The target is the large ribosomal subunit protein eL30, a eukaryotic ribosomal protein.

Target sequence: KVAKKSLESINSRLQLVMKSGKYVLGYKQTLKMIRQGKAKLVILANNCPALRKSEIEYYAMLAKTGVHHYSGNNIELGTACGKYYRVCTLAIIDPGKYYPGESLYSLMWDA

Starting binder, a 68-residue minibinder: SLEEELRREIAYTKRLIDLAIRLVNLVIEEVRRGGDPDEVRRLINIIIGLLRAIVRSIREIKRLEAQQ

Modelled complex:
């Protein structure tokens, strides 16, 4: 039961955030939320362009915002978000009623 | 909890350094491609910011160590 929790666990938690939480999708909006201190966690697809990934990581590190490097590409991340389009970056603002603040830390697996 | 705080700060510093190394490699690759000078400048500015953050984090590590 513990073995296959990688993508399935993250995807399930993302779907719960999409249902009841607050989030932004896309590079510009993600950066904006990080800079305003509103982002609790940032998720990056594995095929996010290196410059964009580095910029997000830099600002997130300055803001002490957790960064999760999603193991799937932008198609898989978009699907996990319940979208019919690719999602390269996203920021979680409020994880919602299913994941109080402490549960967000389980999405930060390399902290 | 002071020990936990120190451990977190050390891990944070390591992550900043890892990012700085990756950015240096990106600069090298961009220069080799004959790439856009504006992108090289952005990368260099980020590296400078990272170096400042690393210095601040090392100072915090020393402060925490002095409290033990």
């Amino acid at each position: 039961k513990v073995a296959k929790k990688s993508l399935e666990s993250i995807n399930s938690r993302l779907q719960l955030v999409m249902k009841s939480g607050k989030y932004v999708l896309g590079y510009k909006q993600t950066l904006k939320m990080i800079r305003q201190g509103k982002a609790k966690l940032v998720i990056l697809a594995n095929n996010c362009p290196a410059l964009r990934k580095s910029e997000i990581e830099y600002y997130a590190m300055l803001a002490k915002t957790g960064v999760h490097h999603y193991s799937g590409n932008n198609i898989e991340l978009g699907t996990a978000c319940g979208k019919y389009y690719r999602v390269c970056t996203l920021a979680i603002i409020d994880p919602g009623k299913y994941y109080p603040g402490e549960s967000l830390y389980s999405l930060m697996w390399d902290a | 909890s002071l020990e936990e705080e120190l451990r977190r700060e050390i891990a944070y510093t390591k992550r900043l350094i890892d990012l700085a190394i990756r950015l240096v490699n990106l600069v090298i690759e961009e220069v080799r491609r004959g790439g856009d000078p504006d992108e090289v400048r952005r990368l260099i500015n980020i590296i400078i910011g990272l170096l400042r953050a690393i210095v601040r984090s090392i100072r915090e590590i020393k402060r925490l160590e002095a409290q033990q």

Both the structures and the changes in binding described here were computed by a model that judges predicted interfaces; none of them was measured.

The first design changed isoleucine 46 to tyrosine, in helix 2 of the binder. Taken on its own, this substitution was predicted to favor binding, and by a large margin, so it became the incumbent. Ile46 had rested against the target's Glu55 and Tyr58. Tyr46 kept both neighbors and added a hydrogen bond to Glu55, while the binder's Arg15 gained a contact with the target's Met61. A likely reason is that tyrosine offers an aromatic ring and a polar hydroxyl together, which suits a patch made of a tyrosine and a glutamate.

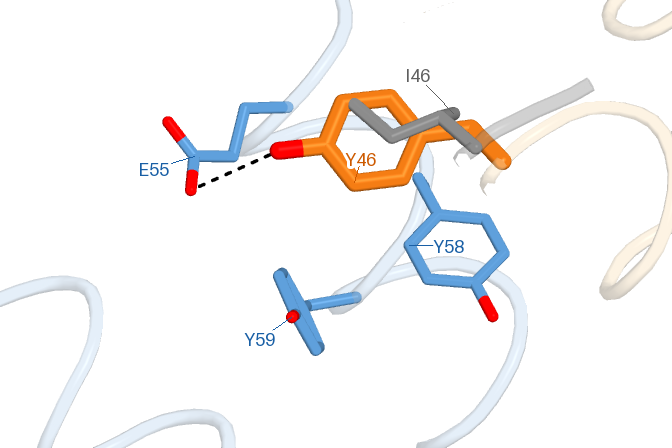
Isoleucine 46 to tyrosine, with the old side chain in gray, the new one in orange and the target's Glu55, Tyr58 and Tyr59 in blue. The close-ups each come from a single predicted structure, whose polar contacts are dashed; the discussion ignores those that don't recur across predictions.

The next design took that incumbent and changed tyrosine 12 to isoleucine, in helix 1. Predicted binding to the target was badly impaired, and the incumbent stayed. Tyr12 had made a hydrogen bond to the backbone of the target's Met61 and lain against Met61 and Lys64. With Ile12 the model found no placement it could trust, so there were no new contacts to read. Isoleucine is greasy enough for Met61 but has no polar group for the hydrogen bond, which probably contributed to the loss.

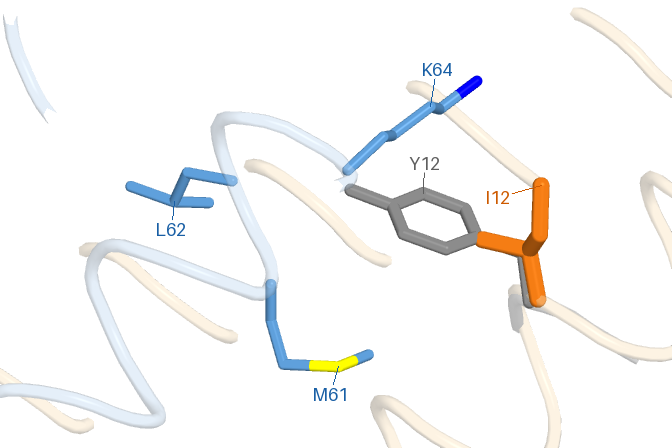
Tyrosine 12 to isoleucine, laid onto the earlier design's pose, with the target's Met61, Leu62 and Lys64.

Position 12 was then changed from tyrosine to serine. Introducing this substitution into the binder was predicted to lower its affinity for the target greatly, and the incumbent was kept. Again the model could not settle on a reliable pose. Serine has a hydroxyl, as tyrosine does, but it is small and has no ring, so it probably could not replace the tyrosine's broad contact with Met61 and Lys64.

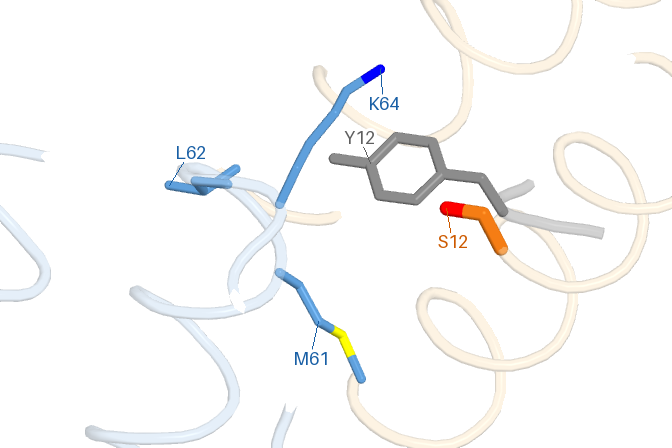
Tyrosine 12 to serine, near the target's Met61, Leu62 and Lys64.

In helix 2, leucine 50 was changed to tryptophan. Taken on its own, this substitution was predicted to disfavor binding strongly, and it was not carried forward. Leu50 had touched the target's Tyr58 through a modest hydrophobic contact. The tryptophan version gave no dependable pose. Tryptophan is also hydrophobic, so greasiness alone was not enough here; its much larger size may have been the difficulty.

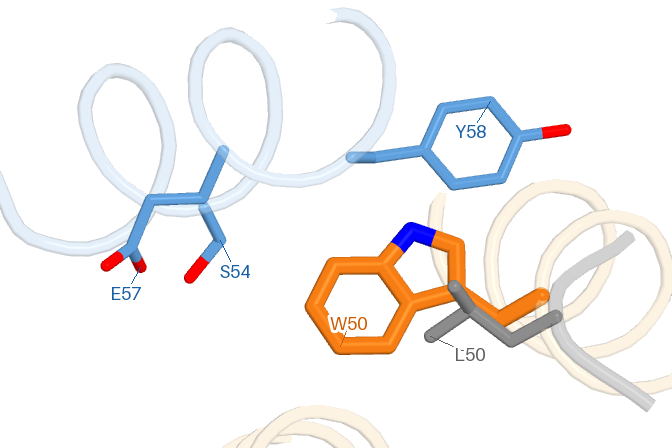
Leucine 50 to tryptophan, laid onto the earlier design's pose, with the target's Ser54, Glu57 and Tyr58.

Leucine 26 to serine came next, in helix 1. Predicted binding to the target was roughly preserved, and with no clear gain the incumbent stood. Leu26 had rested on the target's Ala50, whereas Ser26 only grazed Ser54. The salt bridge between the binder's Arg42 and the target's Glu55 also disappeared from the model. Alanine is small and offers little surface to grip, so the leucine there was probably contributing little.

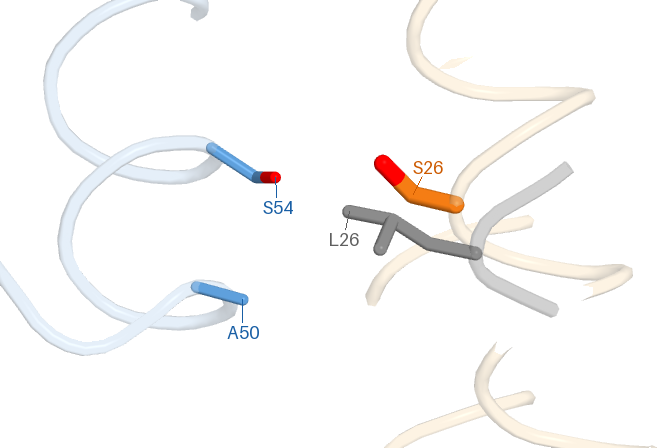
Leucine 26 to serine, near the target's Ala50 and Ser54.

The following design returned to position 50, changing leucine to glutamine. Introducing it was predicted to lower the binder's affinity for the target greatly, and the incumbent remained. The leucine's contact with the target's Tyr58 could not be compared with a new one, because the model gave no trustworthy pose. Glutamine is close to leucine in size but polar, so this position probably needs a hydrophobic side chain as well as one of moderate bulk.

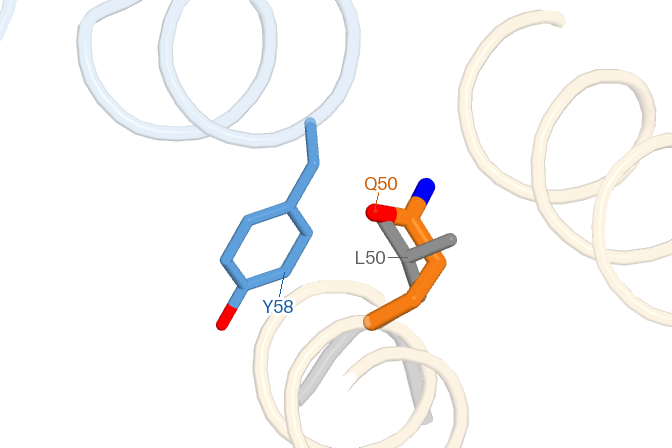
Leucine 50 to glutamine, laid onto the earlier design's pose, with the target's Tyr58.

Tyrosine 46, the residue gained in the first design, was next changed to valine. Taken on its own, this substitution was predicted to disfavor binding by a wide margin, and Tyr46 was retained. The tyrosine had been hydrogen bonded to the target's Glu55 and in contact with Glu55 and Tyr58. With valine, the predicted pose was no longer reliable. Valine is smaller and has neither ring nor hydroxyl, so it probably covered this patch poorly.

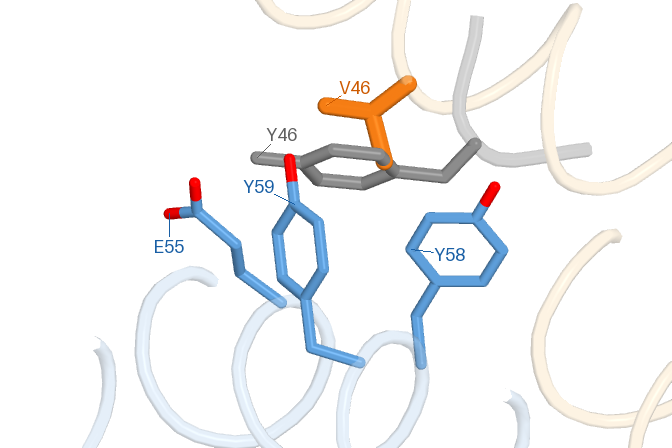
Tyrosine 46 to valine, near the target's Glu55, Tyr58 and Tyr59.

Arginine 42 to alanine, also in helix 2, followed. Predicted binding to the target was improved, a plain gain though not as large as the first, and this design became the new incumbent. Arg42 had formed a salt bridge with the target's Glu55; Ala42 made only a slight contact with Leu51. On paper a charge pair was given up, and the contacts do not explain why the prediction rose. Perhaps the bridge was worth little at an exposed edge, where both charged groups must give up water to pair.

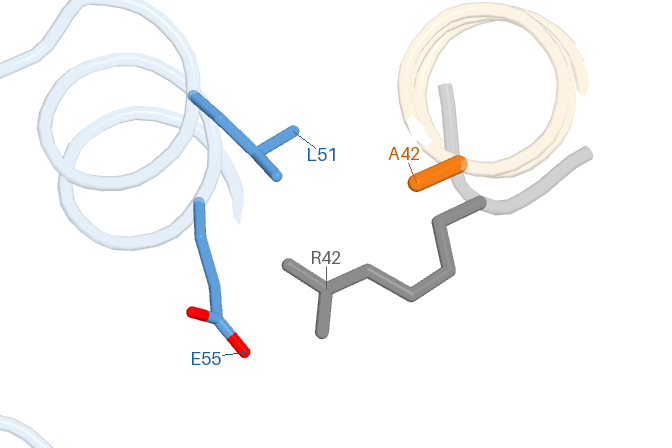
Arginine 42 to alanine, near the target's Leu51 and Glu55.

With Tyr46 and Ala42 both in place, glycine 49 in helix 2 was changed to tryptophan. Introducing this substitution was predicted to lower the binder's affinity for the target greatly, and the incumbent was unchanged. Gly49 had only lightly met the target's Tyr58. The tryptophan gave no pose worth trusting. Glycine has no side chain, so the likeliest reading is that there was little room for a large one.

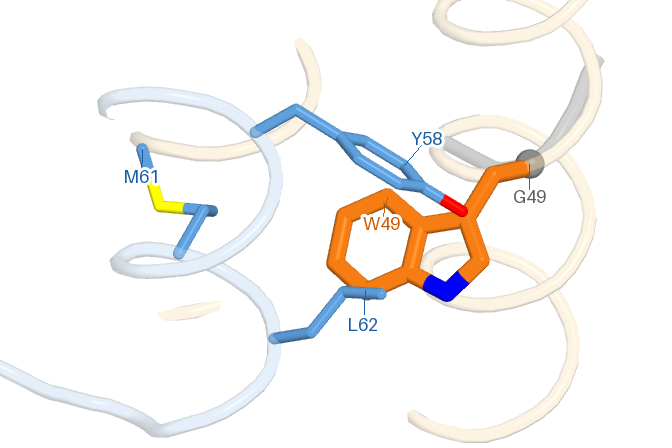
Glycine 49 to tryptophan, laid onto the earlier design's pose, with the target's Tyr58, Met61 and Leu62.

Leucine 19 to isoleucine was a much subtler change, in the middle of helix 1. Taken on its own, it was nevertheless predicted to disfavor binding strongly, and Leu19 was kept. In the incumbent, Leu19 lay against the target's Glu57 and Met61; with isoleucine the model lost its confident placement. The two side chains have the same number of carbons and similar greasiness, so the difference probably lies in shape, isoleucine being branched closer to the backbone.

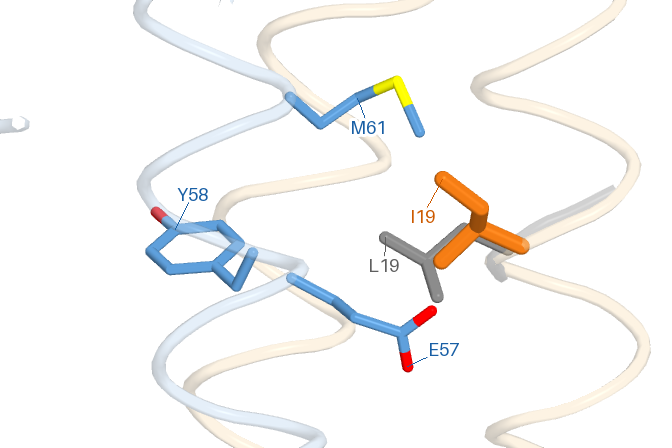
Leucine 19 to isoleucine, laid onto the earlier design's pose, with the target's Glu57, Tyr58 and Met61.

Arginine 22 to glutamine, in helix 1, replaced a charged side chain with a neutral polar one. Predicted binding to the target was about the same, so the incumbent stood. Arg22 had formed a salt bridge with the target's Glu57, and Gln22 made a hydrogen bond to the same residue. Keeping a polar partner for Glu57 may have made up for the lost charge.

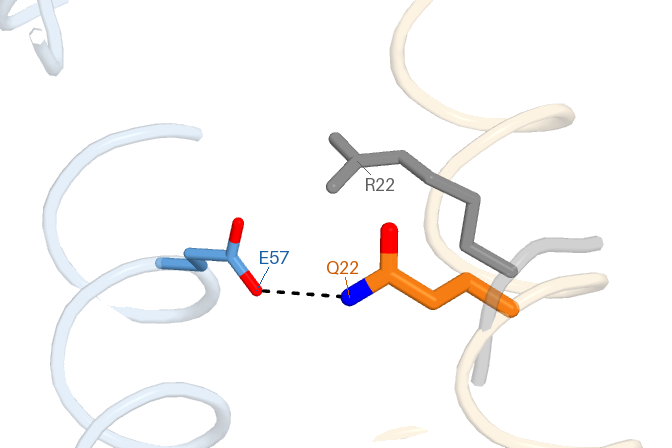
Arginine 22 to glutamine, near the target's Glu57.

Position 46 was tested again, this time from tyrosine to leucine. Introducing leucine was predicted to lower the binder's affinity for the target, plainly but less severely than valine had, and Tyr46 stayed. In the incumbent, Tyr46 touched the target's Glu55 and Tyr58, with its hydrogen bond no longer listed. Leu46 touched both and Ser54 as well. The number of neighbors therefore does not explain the drop; losing the aromatic ring beside Tyr58 may.

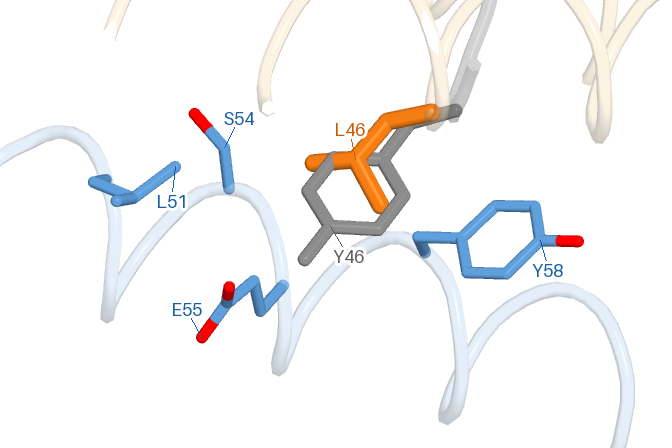
Tyrosine 46 to leucine, near the target's Leu51, Ser54, Glu55 and Tyr58.

Tyrosine 12 to arginine tried a long, charged side chain in helix 1. Taken on its own, this substitution was predicted to disfavor binding strongly, and the incumbent was kept. Tyr12's hydrogen bond to the backbone of Met61 and its contacts with Met61 and Lys64 gave way to an unreliable pose. Arginine can form hydrogen bonds, but its positive charge would probably be unwelcome beside the target's Lys64.

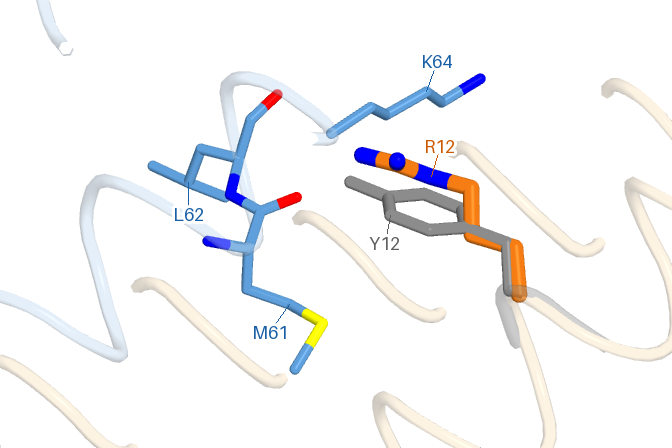
Tyrosine 12 to arginine, laid onto the earlier design's pose, with the target's Met61, Leu62 and Lys64.

Glutamate 39 to serine, in helix 2, shortened a side chain and removed its charge. Predicted binding to the target was essentially preserved, and the incumbent did not change. Glu39 had rested on the target's Leu51, and Ser39 hardly reached it. A charged residue gains little from a hydrophobic neighbor such as leucine, so there was probably little to lose.

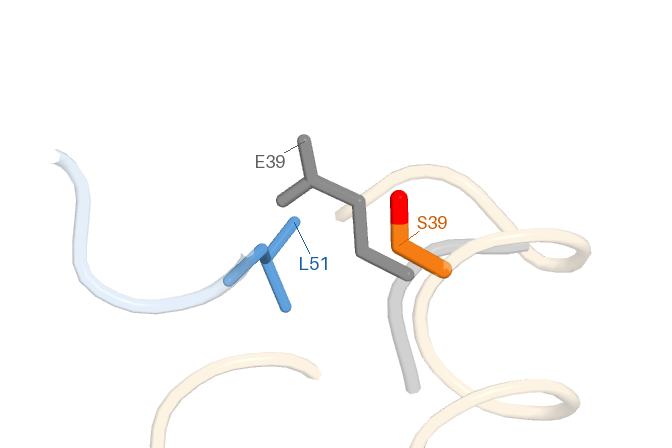
Glutamate 39 to serine, near the target's Leu51.

Leucine 19 was then changed to histidine. Introducing it was predicted to lower the binder's affinity for the target greatly, and Leu19 remained. The contacts with the target's Glu57 and Met61 were replaced by no pose the model could support. Histidine is more polar than leucine and has a different shape, and either could make it a poor neighbor for Met61.

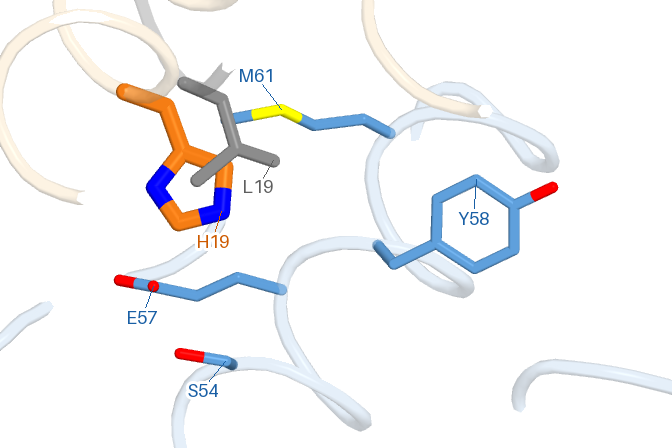
Leucine 19 to histidine, near the target's Ser54, Glu57, Tyr58 and Met61.

Glycine 49 to glutamate put a charged side chain where there had been none. Taken on its own, this substitution was predicted to disfavor binding by a large margin, and the incumbent held. Gly49's light contact with the target's Tyr58 was not replaced by any dependable arrangement. As with tryptophan, added bulk is the simplest explanation, though the charge may also have hurt.

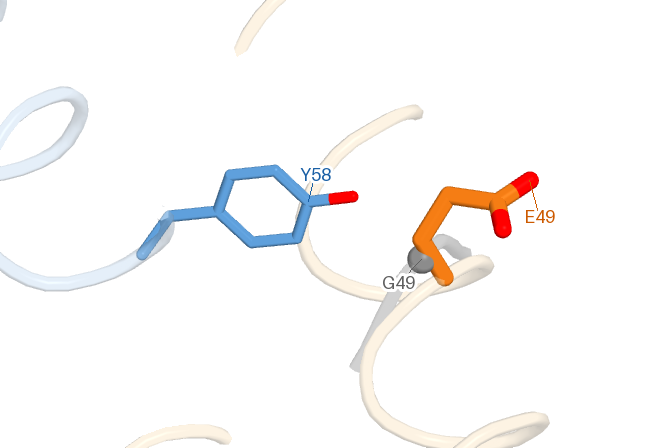
Glycine 49 to glutamate, near the target's Tyr58.

The best design overall was therefore the starting binder with Tyr46 and Ala42, predicted to bind far better than the start.

Best design: SLEEELRREIAYTKRLIDLAIRLVNLVIEEVRRGGDPDEVRALINYIIGLLRAIVRSIREIKRLEAQQ

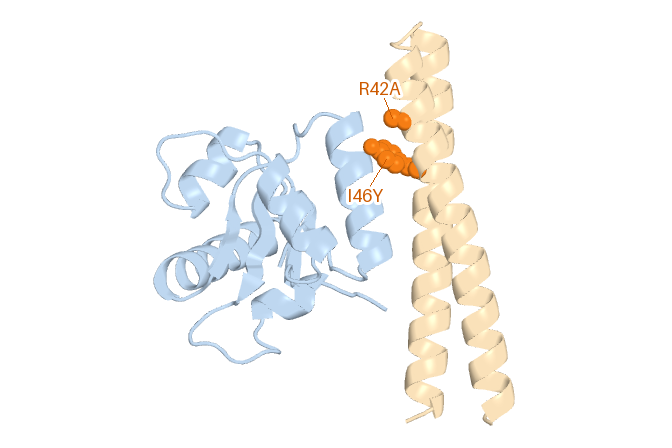
The whole final complex, with the target in pale blue, the binder in pale orange and the side chains that differ from the start as orange spheres.

For this target, the predictions favor a two-helix surface built around Met61 and Tyr58. In helix 1, position 12 should stay tyrosine, which combines a ring with a hydrogen bond to the backbone of Met61; isoleucine, serine and arginine all failed there in the model. Position 19 should stay leucine, since even isoleucine was predicted to be much worse. In helix 2, position 46 wants tyrosine against Glu55 and Tyr58, ahead of isoleucine, leucine and valine. Position 50 wants a hydrophobic side chain of leucine's size, neither tryptophan nor glutamine, and position 49 is best left as glycine.

Other positions looked more forgiving. Position 22 accepted either arginine or glutamine opposite Glu57, and serine was tolerated at 26 and 39, each tested with one substitution only. At position 42, alanine was preferred to arginine, a reminder that a visible salt bridge is not always worth keeping. The predictions advise against bulk at position 49, against losing the tyrosines at 12 and 46, and against judging a substitution by its number of contacts alone.